# Side-chain recognition between a minibinder and Immunity protein 22

The target was Immunity protein 22 from Bacilli, or possibly one domain of it.

Target sequence: MADKNDVSLWLGNFSDKEALDKYVEVSYTEEGDSIPSQFEKDYKLGYYDRDLIERDWIPVKNKNIRELLEGFSYDEQLIPQFKNQETIYNSILLVYNYSYNKEEDKRISIVNQNYQINFVGVASYLDE

Starting binder sequence: QEEDEDELYRQAEQLEKQYEEAEEAEQNGSGSGNSARRLRRRLLRRLLFRLKRRLRRLQRRRQ

The two are predicted to dock like this:
Amino acid sequence: MADKNDVSLWLGNFSDKEALDKYVEVSYTEEGDSIPSQFEKDYKLGYYDRDLIERDWIPVKNKNIRELLEGFSYDEQLIPQFKNQETIYNSILLVYNYSYNKEEDKRISIVNQNYQINFVGVASYLDE
Amino acid sequence: QEEDEDELYRQAEQLEKQYEEAEEAEQNGSGSGNSARRLRRRLLRRLLFRLKRRLRRLQRRRQ
């Protein structure tokens, strides 16, 4: 059986592309230590490969999962594993090779005056 | 076929440029064509993602 890899999905609403880019941005101190992104702080993420995040901001909010996810890596495998949403979103965030379902005391929805983001679920894919 | 790290790096630079151009075209576009431009930009990102994974694998083999 081919290796099974997990993908964790978040959907949200951010004011623009730059706001989403900043949300996932990792910065570094003068000493070279990484400063966690707001995304990492919000969800208290354990280890994940920062090079395996895919994200996009779209100007017209959508709730159709196929339209939200098409074009991302492994999209045809991922799309059937999620449902159309009840809320419309402009921001998509995927973390590959990472299962948020394994986190204890996980947060699902975060809403504040600057953004909204929701953990949707975990899917799996076969790496070709 | 033996992978050439310098050639893969050059390909990554070309794909990054194409991605930036596709991003600008999407931001400047409107109406019915913008969904197609978004899909094209995402597919370029998928190619770049795969290329960067190949580069990381080459670097790991040297260690």

All structures and binding effects described here were computed, and none is an experimental finding.

Trial 1. According to the prediction, R46K+F49L+R57K made the binder no better or worse at holding the target. These edits to the second helix kept both positive charges and exchanged an aromatic ring for a smaller aliphatic group. Neither version had a reliable placement on the target, and the starting design remained the current lead.

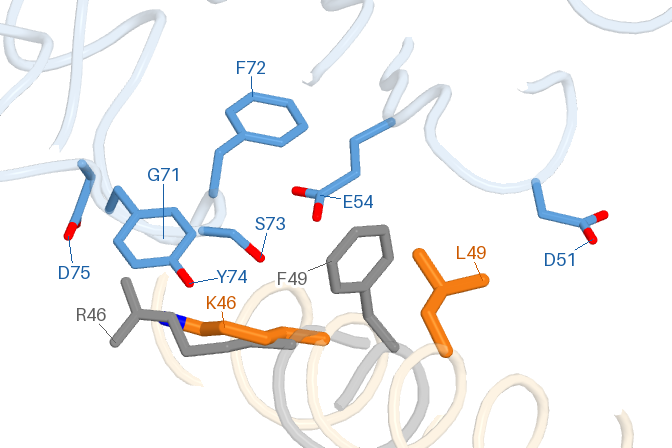
R46K and F49L are shown with target Glu54, Tyr74 and Asp75, with old side chains in gray, new ones in orange and target residues in blue. Here and below, any dashes link polar atoms that lie close in one sampled model; the discussion ignores those that don't recur across predictions.

Trial 2. Predicted affinity for the E23M+F49W+R56L variant stayed about the same. It replaced a charge on each helix with a hydrophobic group and enlarged the ring at position 49. The added greasy surface yielded no well-defined complex, and the edits were dropped.

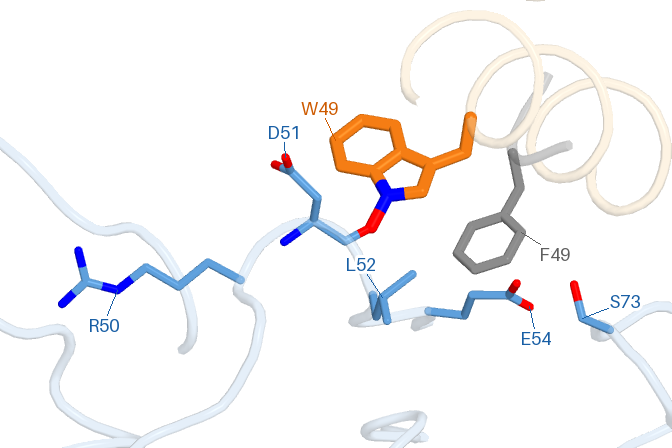
F49W is shown with target Asp51, Leu52 and Glu54.

Trial 3. Due to R42Y+F49L+R57N, the modelled interaction was undermined. The second helix lost two arginines, which may have lessened its attraction to this acidic target, although without a dependable pose no contact could explain the decline.

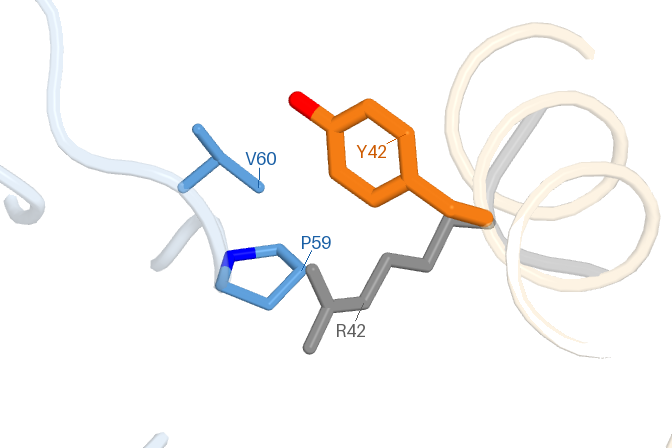
R42Y is shown with target Pro59 and Val60, the old binder laid onto the new pose.

Trial 4. For R42W+R46H, the computed call was that binding went down. Flexible, cationic side chains on adjacent helical turns gave way to rings with little or no charge. The binder's position remained uncertain, and the starting design was kept.

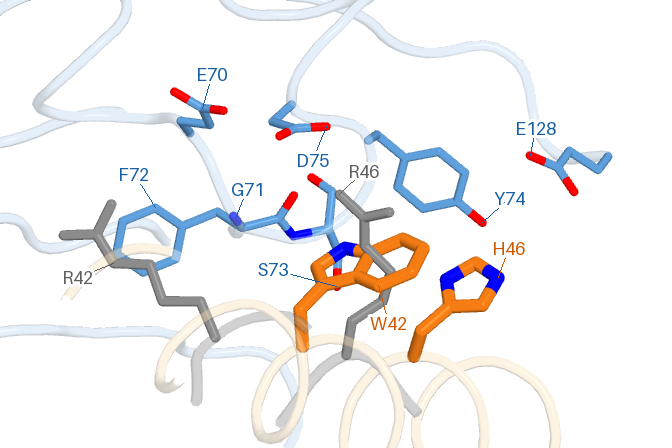
R42W and R46H are shown with target Glu70, Gly71 and Asp75.

Trial 5. The prediction was that L43I+R56A made the binder worse at holding the target. Isoleucine branches close to the backbone and suits a helix less well than leucine, while alanine removed a charge. Either could have mattered, but there were no trustworthy contacts to compare.

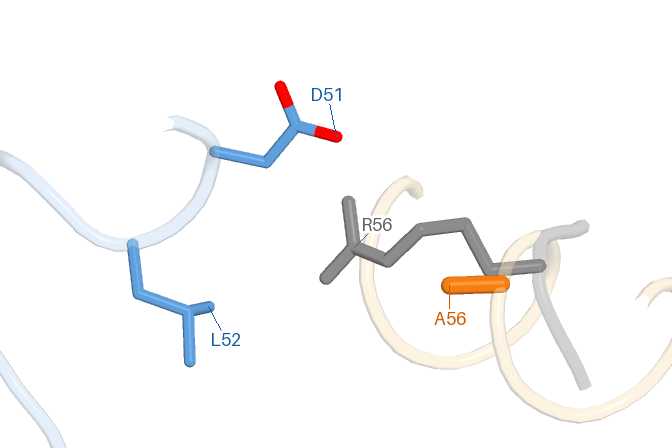
R56A is shown with target Asp51 and Leu52.

Trial 6. Predicted affinity for the L39E+L43H+R45S variant went down. The second helix traded two leucines for polar residues and became less positive. Once more no convincing complex emerged to account for the result, and the starting design stayed the current lead.

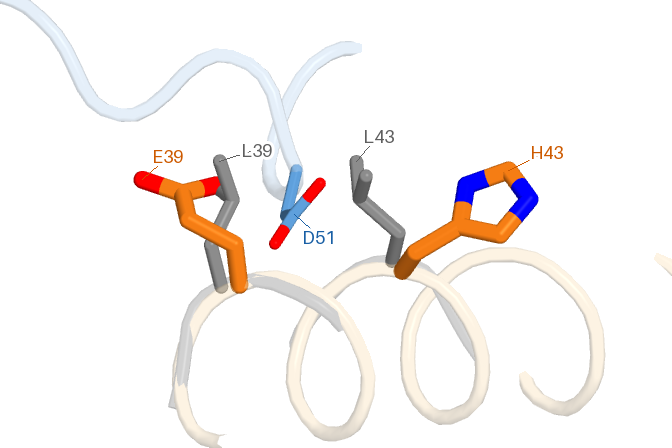
L39E and L43H are shown with target Asp51, the old binder laid onto the new pose.

Trial 7. With F49I+R53L+R56N, the modelled interaction was reinforced, and the binder took up a defined position for the first time. Its Ile49 packed against the target's Leu52, Glu54 and Tyr96, and its Leu53 against the target's Leu52, Tyr74 and Tyr125. Binder Asn56 only grazed target Asp49 and Leu52. Aliphatic groups one helical turn apart apparently made a ridge suited to this patch of leucine and tyrosines, though no edit was tested alone. The variant became the current lead.

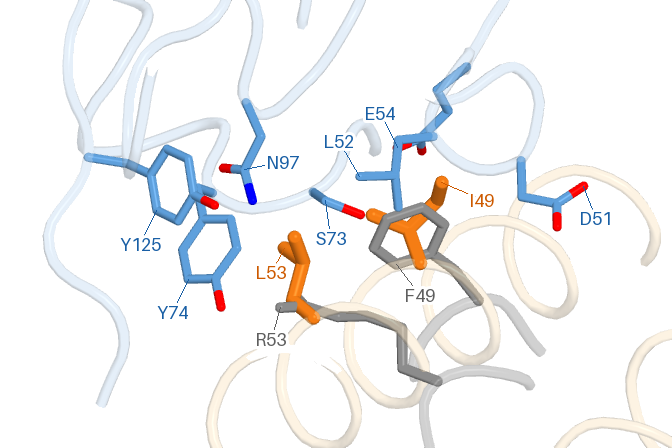
F49I and R53L are shown with target Leu52, Glu54, Tyr74 and Tyr125.

Trial 8. The computed call for I49Q+K52E was that binding fell, and the placement became uncertain again. Glutamine put a polar amide where binder Ile49 had rested on target Leu52 and Tyr96. Binder Lys52 had formed a salt bridge with target Asp51, which a glutamate would be expected to repel. Either change could have caused the loss.

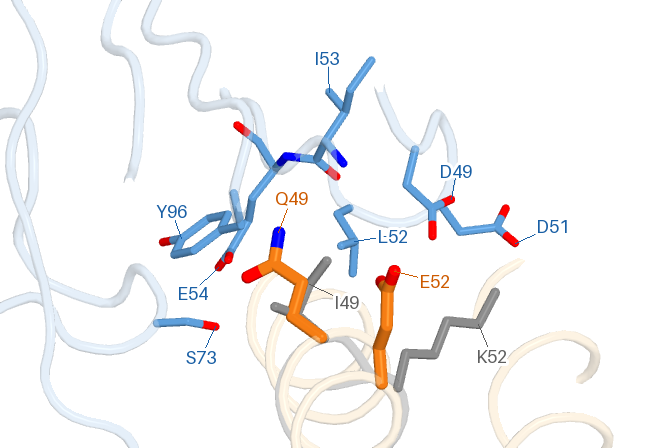
I49Q and K52E are shown on the earlier design's pose with target Asp51, Leu52 and Tyr96.

Trial 9. According to the prediction, E23W+R50L+R60Y left the binder worse at holding the target, with no settled pose. Binder Glu23 had paired with target Arg55 while lying near the like-charged Asp21. Binder Arg50 had brushed target Ser73 and Tyr74, and binder Arg60 had lain against the like-charged target Lys4. Relief from those repulsions seemingly did not offset the lost salt bridge or the new hydrophobic side chains.

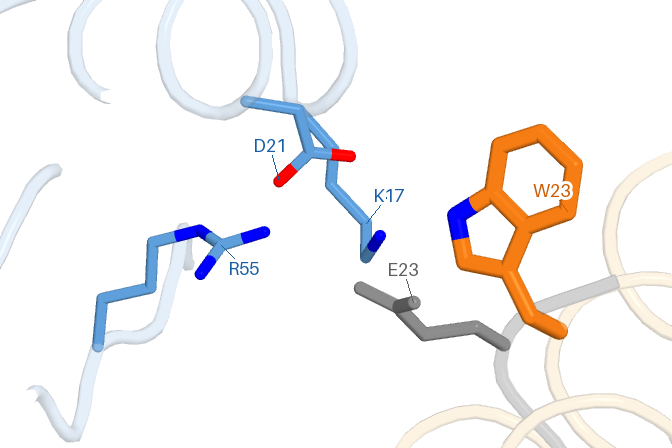
E23W is shown on the earlier design's pose with target Lys17, Asp21 and Arg55.

Trial 10. Predicted affinity for the E26D+R45N+I49R variant dropped, and its pose was unreliable. Binder Glu26 had touched target Lys17, while binder Arg45 had hydrogen-bonded to the backbone of target Asp51 and Ile53 and lain against Glu54. Asparagine was probably too short to do the same, and arginine at 49 brought charge to a largely hydrophobic contact. The current lead was unchanged.

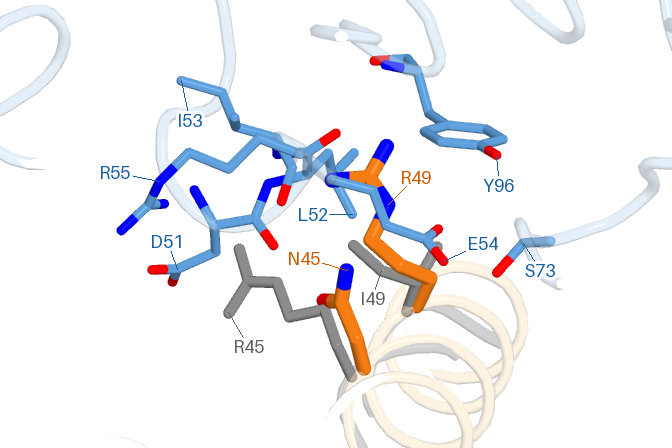
I49R and R45N are shown on the earlier design's pose with target Leu52, Ile53, Glu54 and Tyr96.

Trial 11. Due to E23D+I49L, the modelled interaction was reinforced, giving a new current lead. Binder Leu49 still touched target Leu52 and Tyr96, but met Ser73 and Tyr74 in place of Glu54, perhaps because leucine branches farther from the backbone. Binder Asp23 paired with target Lys17 instead of Arg55, while remaining near Asp21.

The changes extended beyond the edited sites. Binder Arg45 gained a salt bridge to target Asp56 and hydrogen bonds to the backbone of target Arg55 and Gly71. Binder Glu16 no longer lay near the like-charged target Asp51, although binder Glu26 and Arg38 lost their contacts with target Lys17 and Asp56, respectively. The gain could not be assigned to one edit.

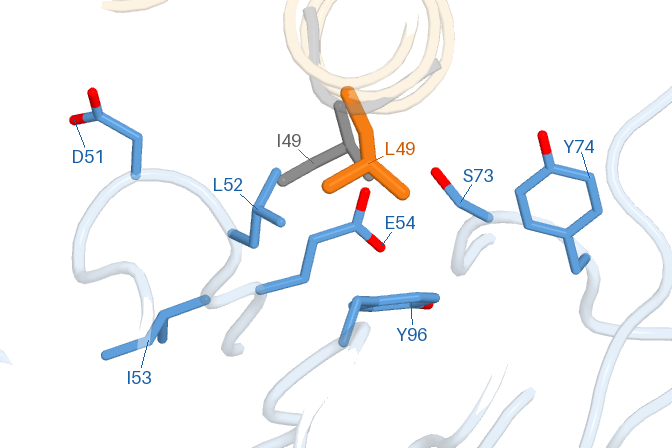
I49L is shown with target Leu52, Ser73, Tyr74 and Tyr96.

Trial 12. For R46T+L49N+R50Y, the computed call was that binding fell sharply, with no credible pose remaining. Binder Arg46 had rested on target Gly71 and paired with Asp75, a salt bridge that threonine could not make. Asparagine resembled binder Leu49 in size but was polar, and so probably a poor partner for the target's leucine and tyrosines. Binder Arg50 had had only a slight contact with target Tyr74 to lose.

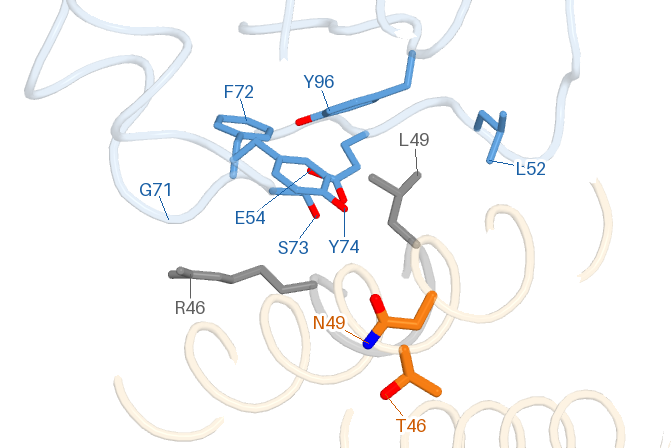
L49N and R46T are shown on the earlier design's pose with target Leu52, Gly71, Tyr74 and Tyr96.

Trial 13. The prediction was that R46L+L53P made the binder much worse at holding the target, leaving its placement unresolved. Leucine at 46 could not pair with target Asp75. Proline, which lacks a backbone amide hydrogen, probably distorted the helix just where binder Leu53 had fitted against target Leu52, Tyr74 and Tyr125.

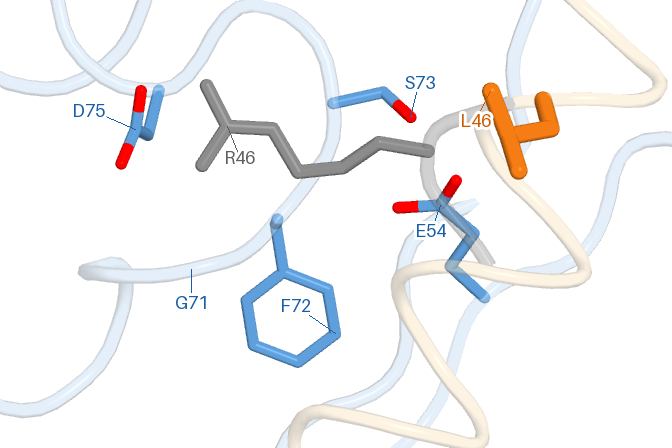
R46L is shown on the earlier design's pose with target Gly71, Phe72 and Asp75.

Trial 14. Predicted affinity for the R42Y+R46K variant went down steeply, and the defined pose disappeared. Binder Arg42 had paired with target Asp56, hydrogen-bonded to the backbone of Glu70 and rested on Gly71. Tyrosine removed that charge, whereas lysine at 46 could in principle still pair with target Asp75. This made R42Y the likelier cause, without proving it.

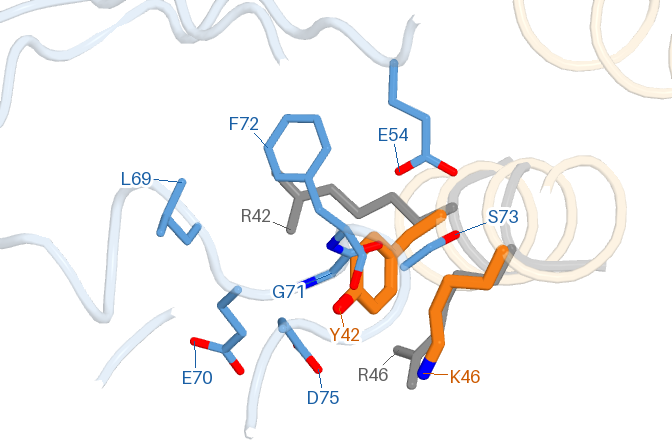
R46K and R42Y are shown on the earlier design's pose with target Glu70, Gly71 and Asp75.

Trial 15. With R41Y+R46M+K52L, the modelled interaction was severely undermined and its geometry became doubtful. Binder Arg41, Arg46 and Lys52 had formed salt bridges with target Asp56, Asp75 and Asp51, respectively, and the lysine had also hydrogen-bonded to the Asp51 backbone. The replacements offered bulk without charge, suggesting that packing alone did not satisfy this acidic surface.

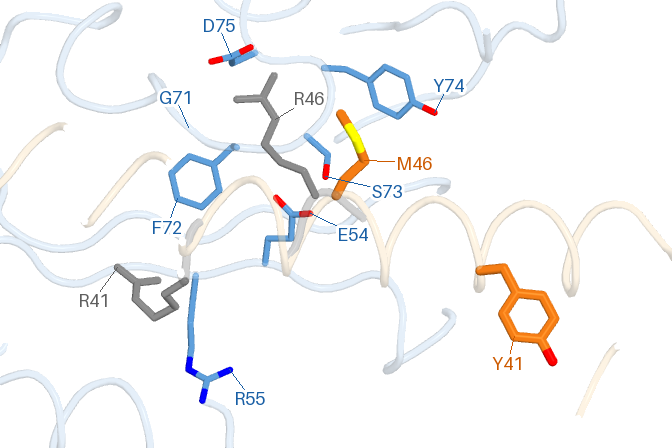
R46M and R41Y are shown with target Glu54, Arg55, Gly71 and Asp75.

Trial 16. The computed call for L49G+L53F+R57L was that binding declined steeply, with no dependable placement. Glycine removed the side chain that had packed on target Leu52, Ser73, Tyr74 and Tyr96, and may have loosened the helix. Phenylalanine at 53 might have crowded the target's tyrosines, while leucine at 57 gave up a salt bridge to target Asp127. The current lead stood.

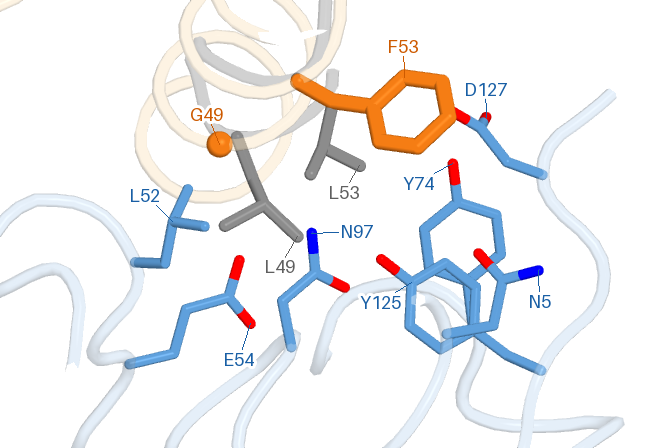
L53F and L49G are shown on the earlier design's pose with target Leu52, Tyr74, Tyr125 and Asp127.

Trial 17. According to the prediction, R46K+R57K+R60K made the binder much better at holding the target, and the variant became the current lead. Binder Lys46 and Lys57 preserved the salt bridges to target Asp75 and Asp127, and Lys46 now lay against target Phe72 as well as Gly71. Binder Lys60 made no lasting contact, ending the close approach of Arg60 to the like-charged target Lys4. Elsewhere, binder Arg50 settled onto target Tyr74, and binder Asp23 was no longer close to target Asp21.

Closer packing and less repulsion, at unchanged net charge, plausibly explained the gain, though no single edit could be credited. The presence of R46K here also strengthened the suspicion against R42Y in trial 14.

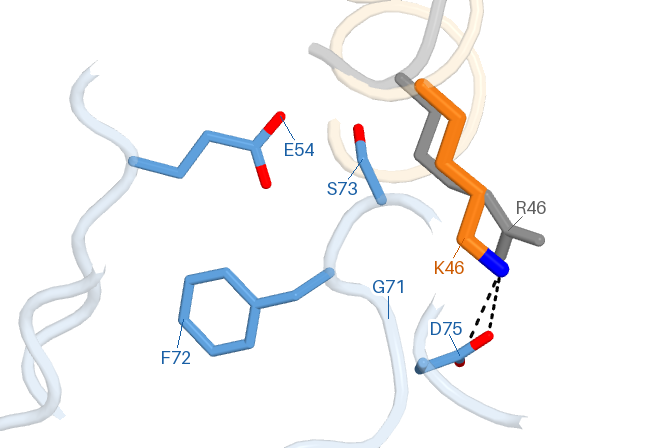
R46K is shown with target Gly71, Phe72 and Asp75.

Trial 18. Predicted affinity for the D23E+N56V variant stayed about the same. The longer binder Glu23 kept the salt bridge to target Lys17 and added packing there, but came near the like-charged Asp21. Valine at 56 gave up the asparagine's hydrogen bond to target Asp49 and only skimmed that residue. The effects may have been small or may have cancelled, and neither edit was retained.

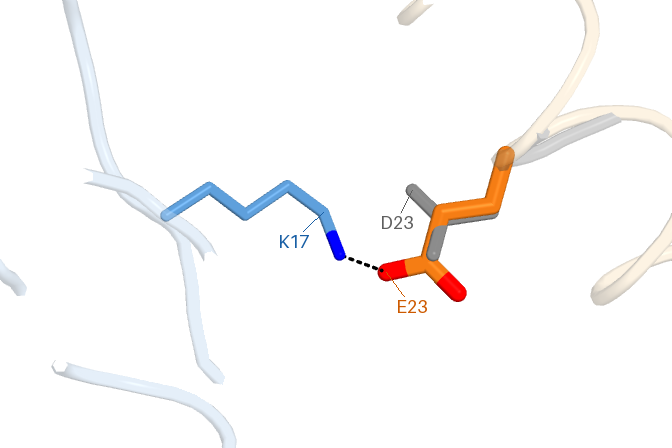
D23E is shown with target Lys17.

Trial 19. Due to R41I+R42A+K57Q, the modelled interaction was badly undermined, and the binder no longer had a clear position. The edits removed the salt bridges from binder Arg41 to target Asp56 and from binder Lys57 to target Asp127, along with the side chain of binder Arg42, which had rested on target Gly71. Losing charge at both ends of the binding face probably outweighed the intact leucines between them.

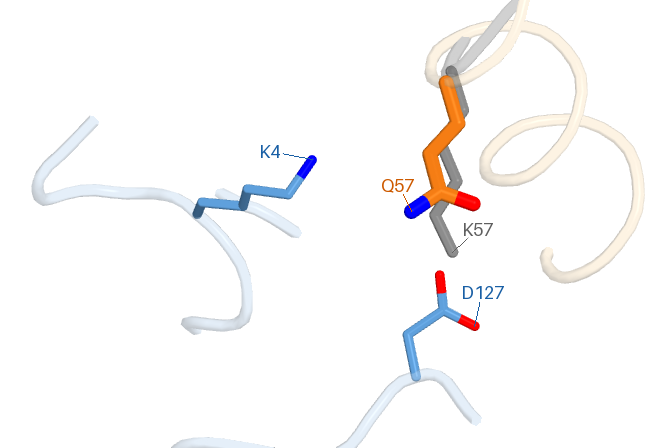
K57Q is shown on the earlier design's pose with target Lys4 and Asp127.

The best design overall was that of trial 17, which had a confidently modelled interface and was predicted to bind far better than the start. It carried E23D+R46K+F49L+R53L+R56N+R57K+R60K. These included all three edits of trial 1, which had made no difference in the starting sequence, suggesting that their value depended on the rest of the interface.

Final binder sequence: QEEDEDELYRQAEQLEKQYEEADEAEQNGSGSGNSARRLRRRLLRKLLLRLKLRLNKLQKRRQ

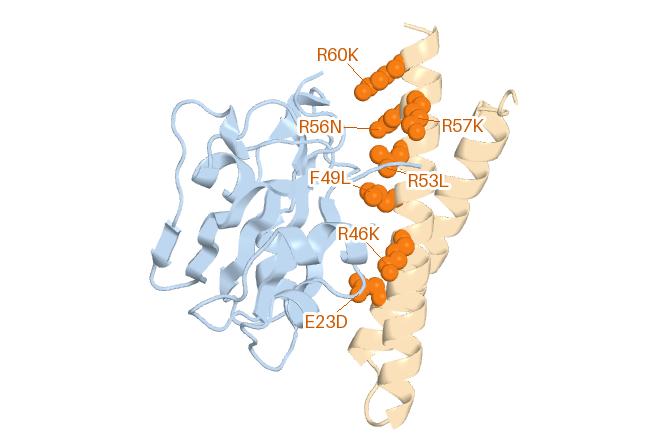
The final complex is shown with the target in pale blue, the binder in pale orange and the side chains that differ from the start as orange spheres.

Against this target, the predictions favored a helix with a compact hydrophobic center and a cationic border. The center was binder Leu49 and Leu53, which together covered target Leu52, Tyr74, Tyr96 and Tyr125, with binder Arg50 also resting on Tyr74. Around it, long positive side chains served best: binder Arg41 and Arg45 for target Asp56, with Arg45 also reaching Glu54 and the target backbone, Lys46 for target Asp75, and Lys57 for target Asp127. Binder Arg42 lay on target Gly71, and binder Lys52 against target Asp51. An acidic residue at binder position 23 paired with target Lys17, and its length seemed to matter little, as did the hydrogen bond from binder Asn56 to target Asp49.

The predictions disfavored variants with polar residues or glycine at binder position 49, proline or phenylalanine at 53, or loss of positive charge along the border. They also hinted that a close approach of like charges, as between binder Arg60 and target Lys4, was best avoided. Because every trial combined edits, these preferences remained inferences about individual positions.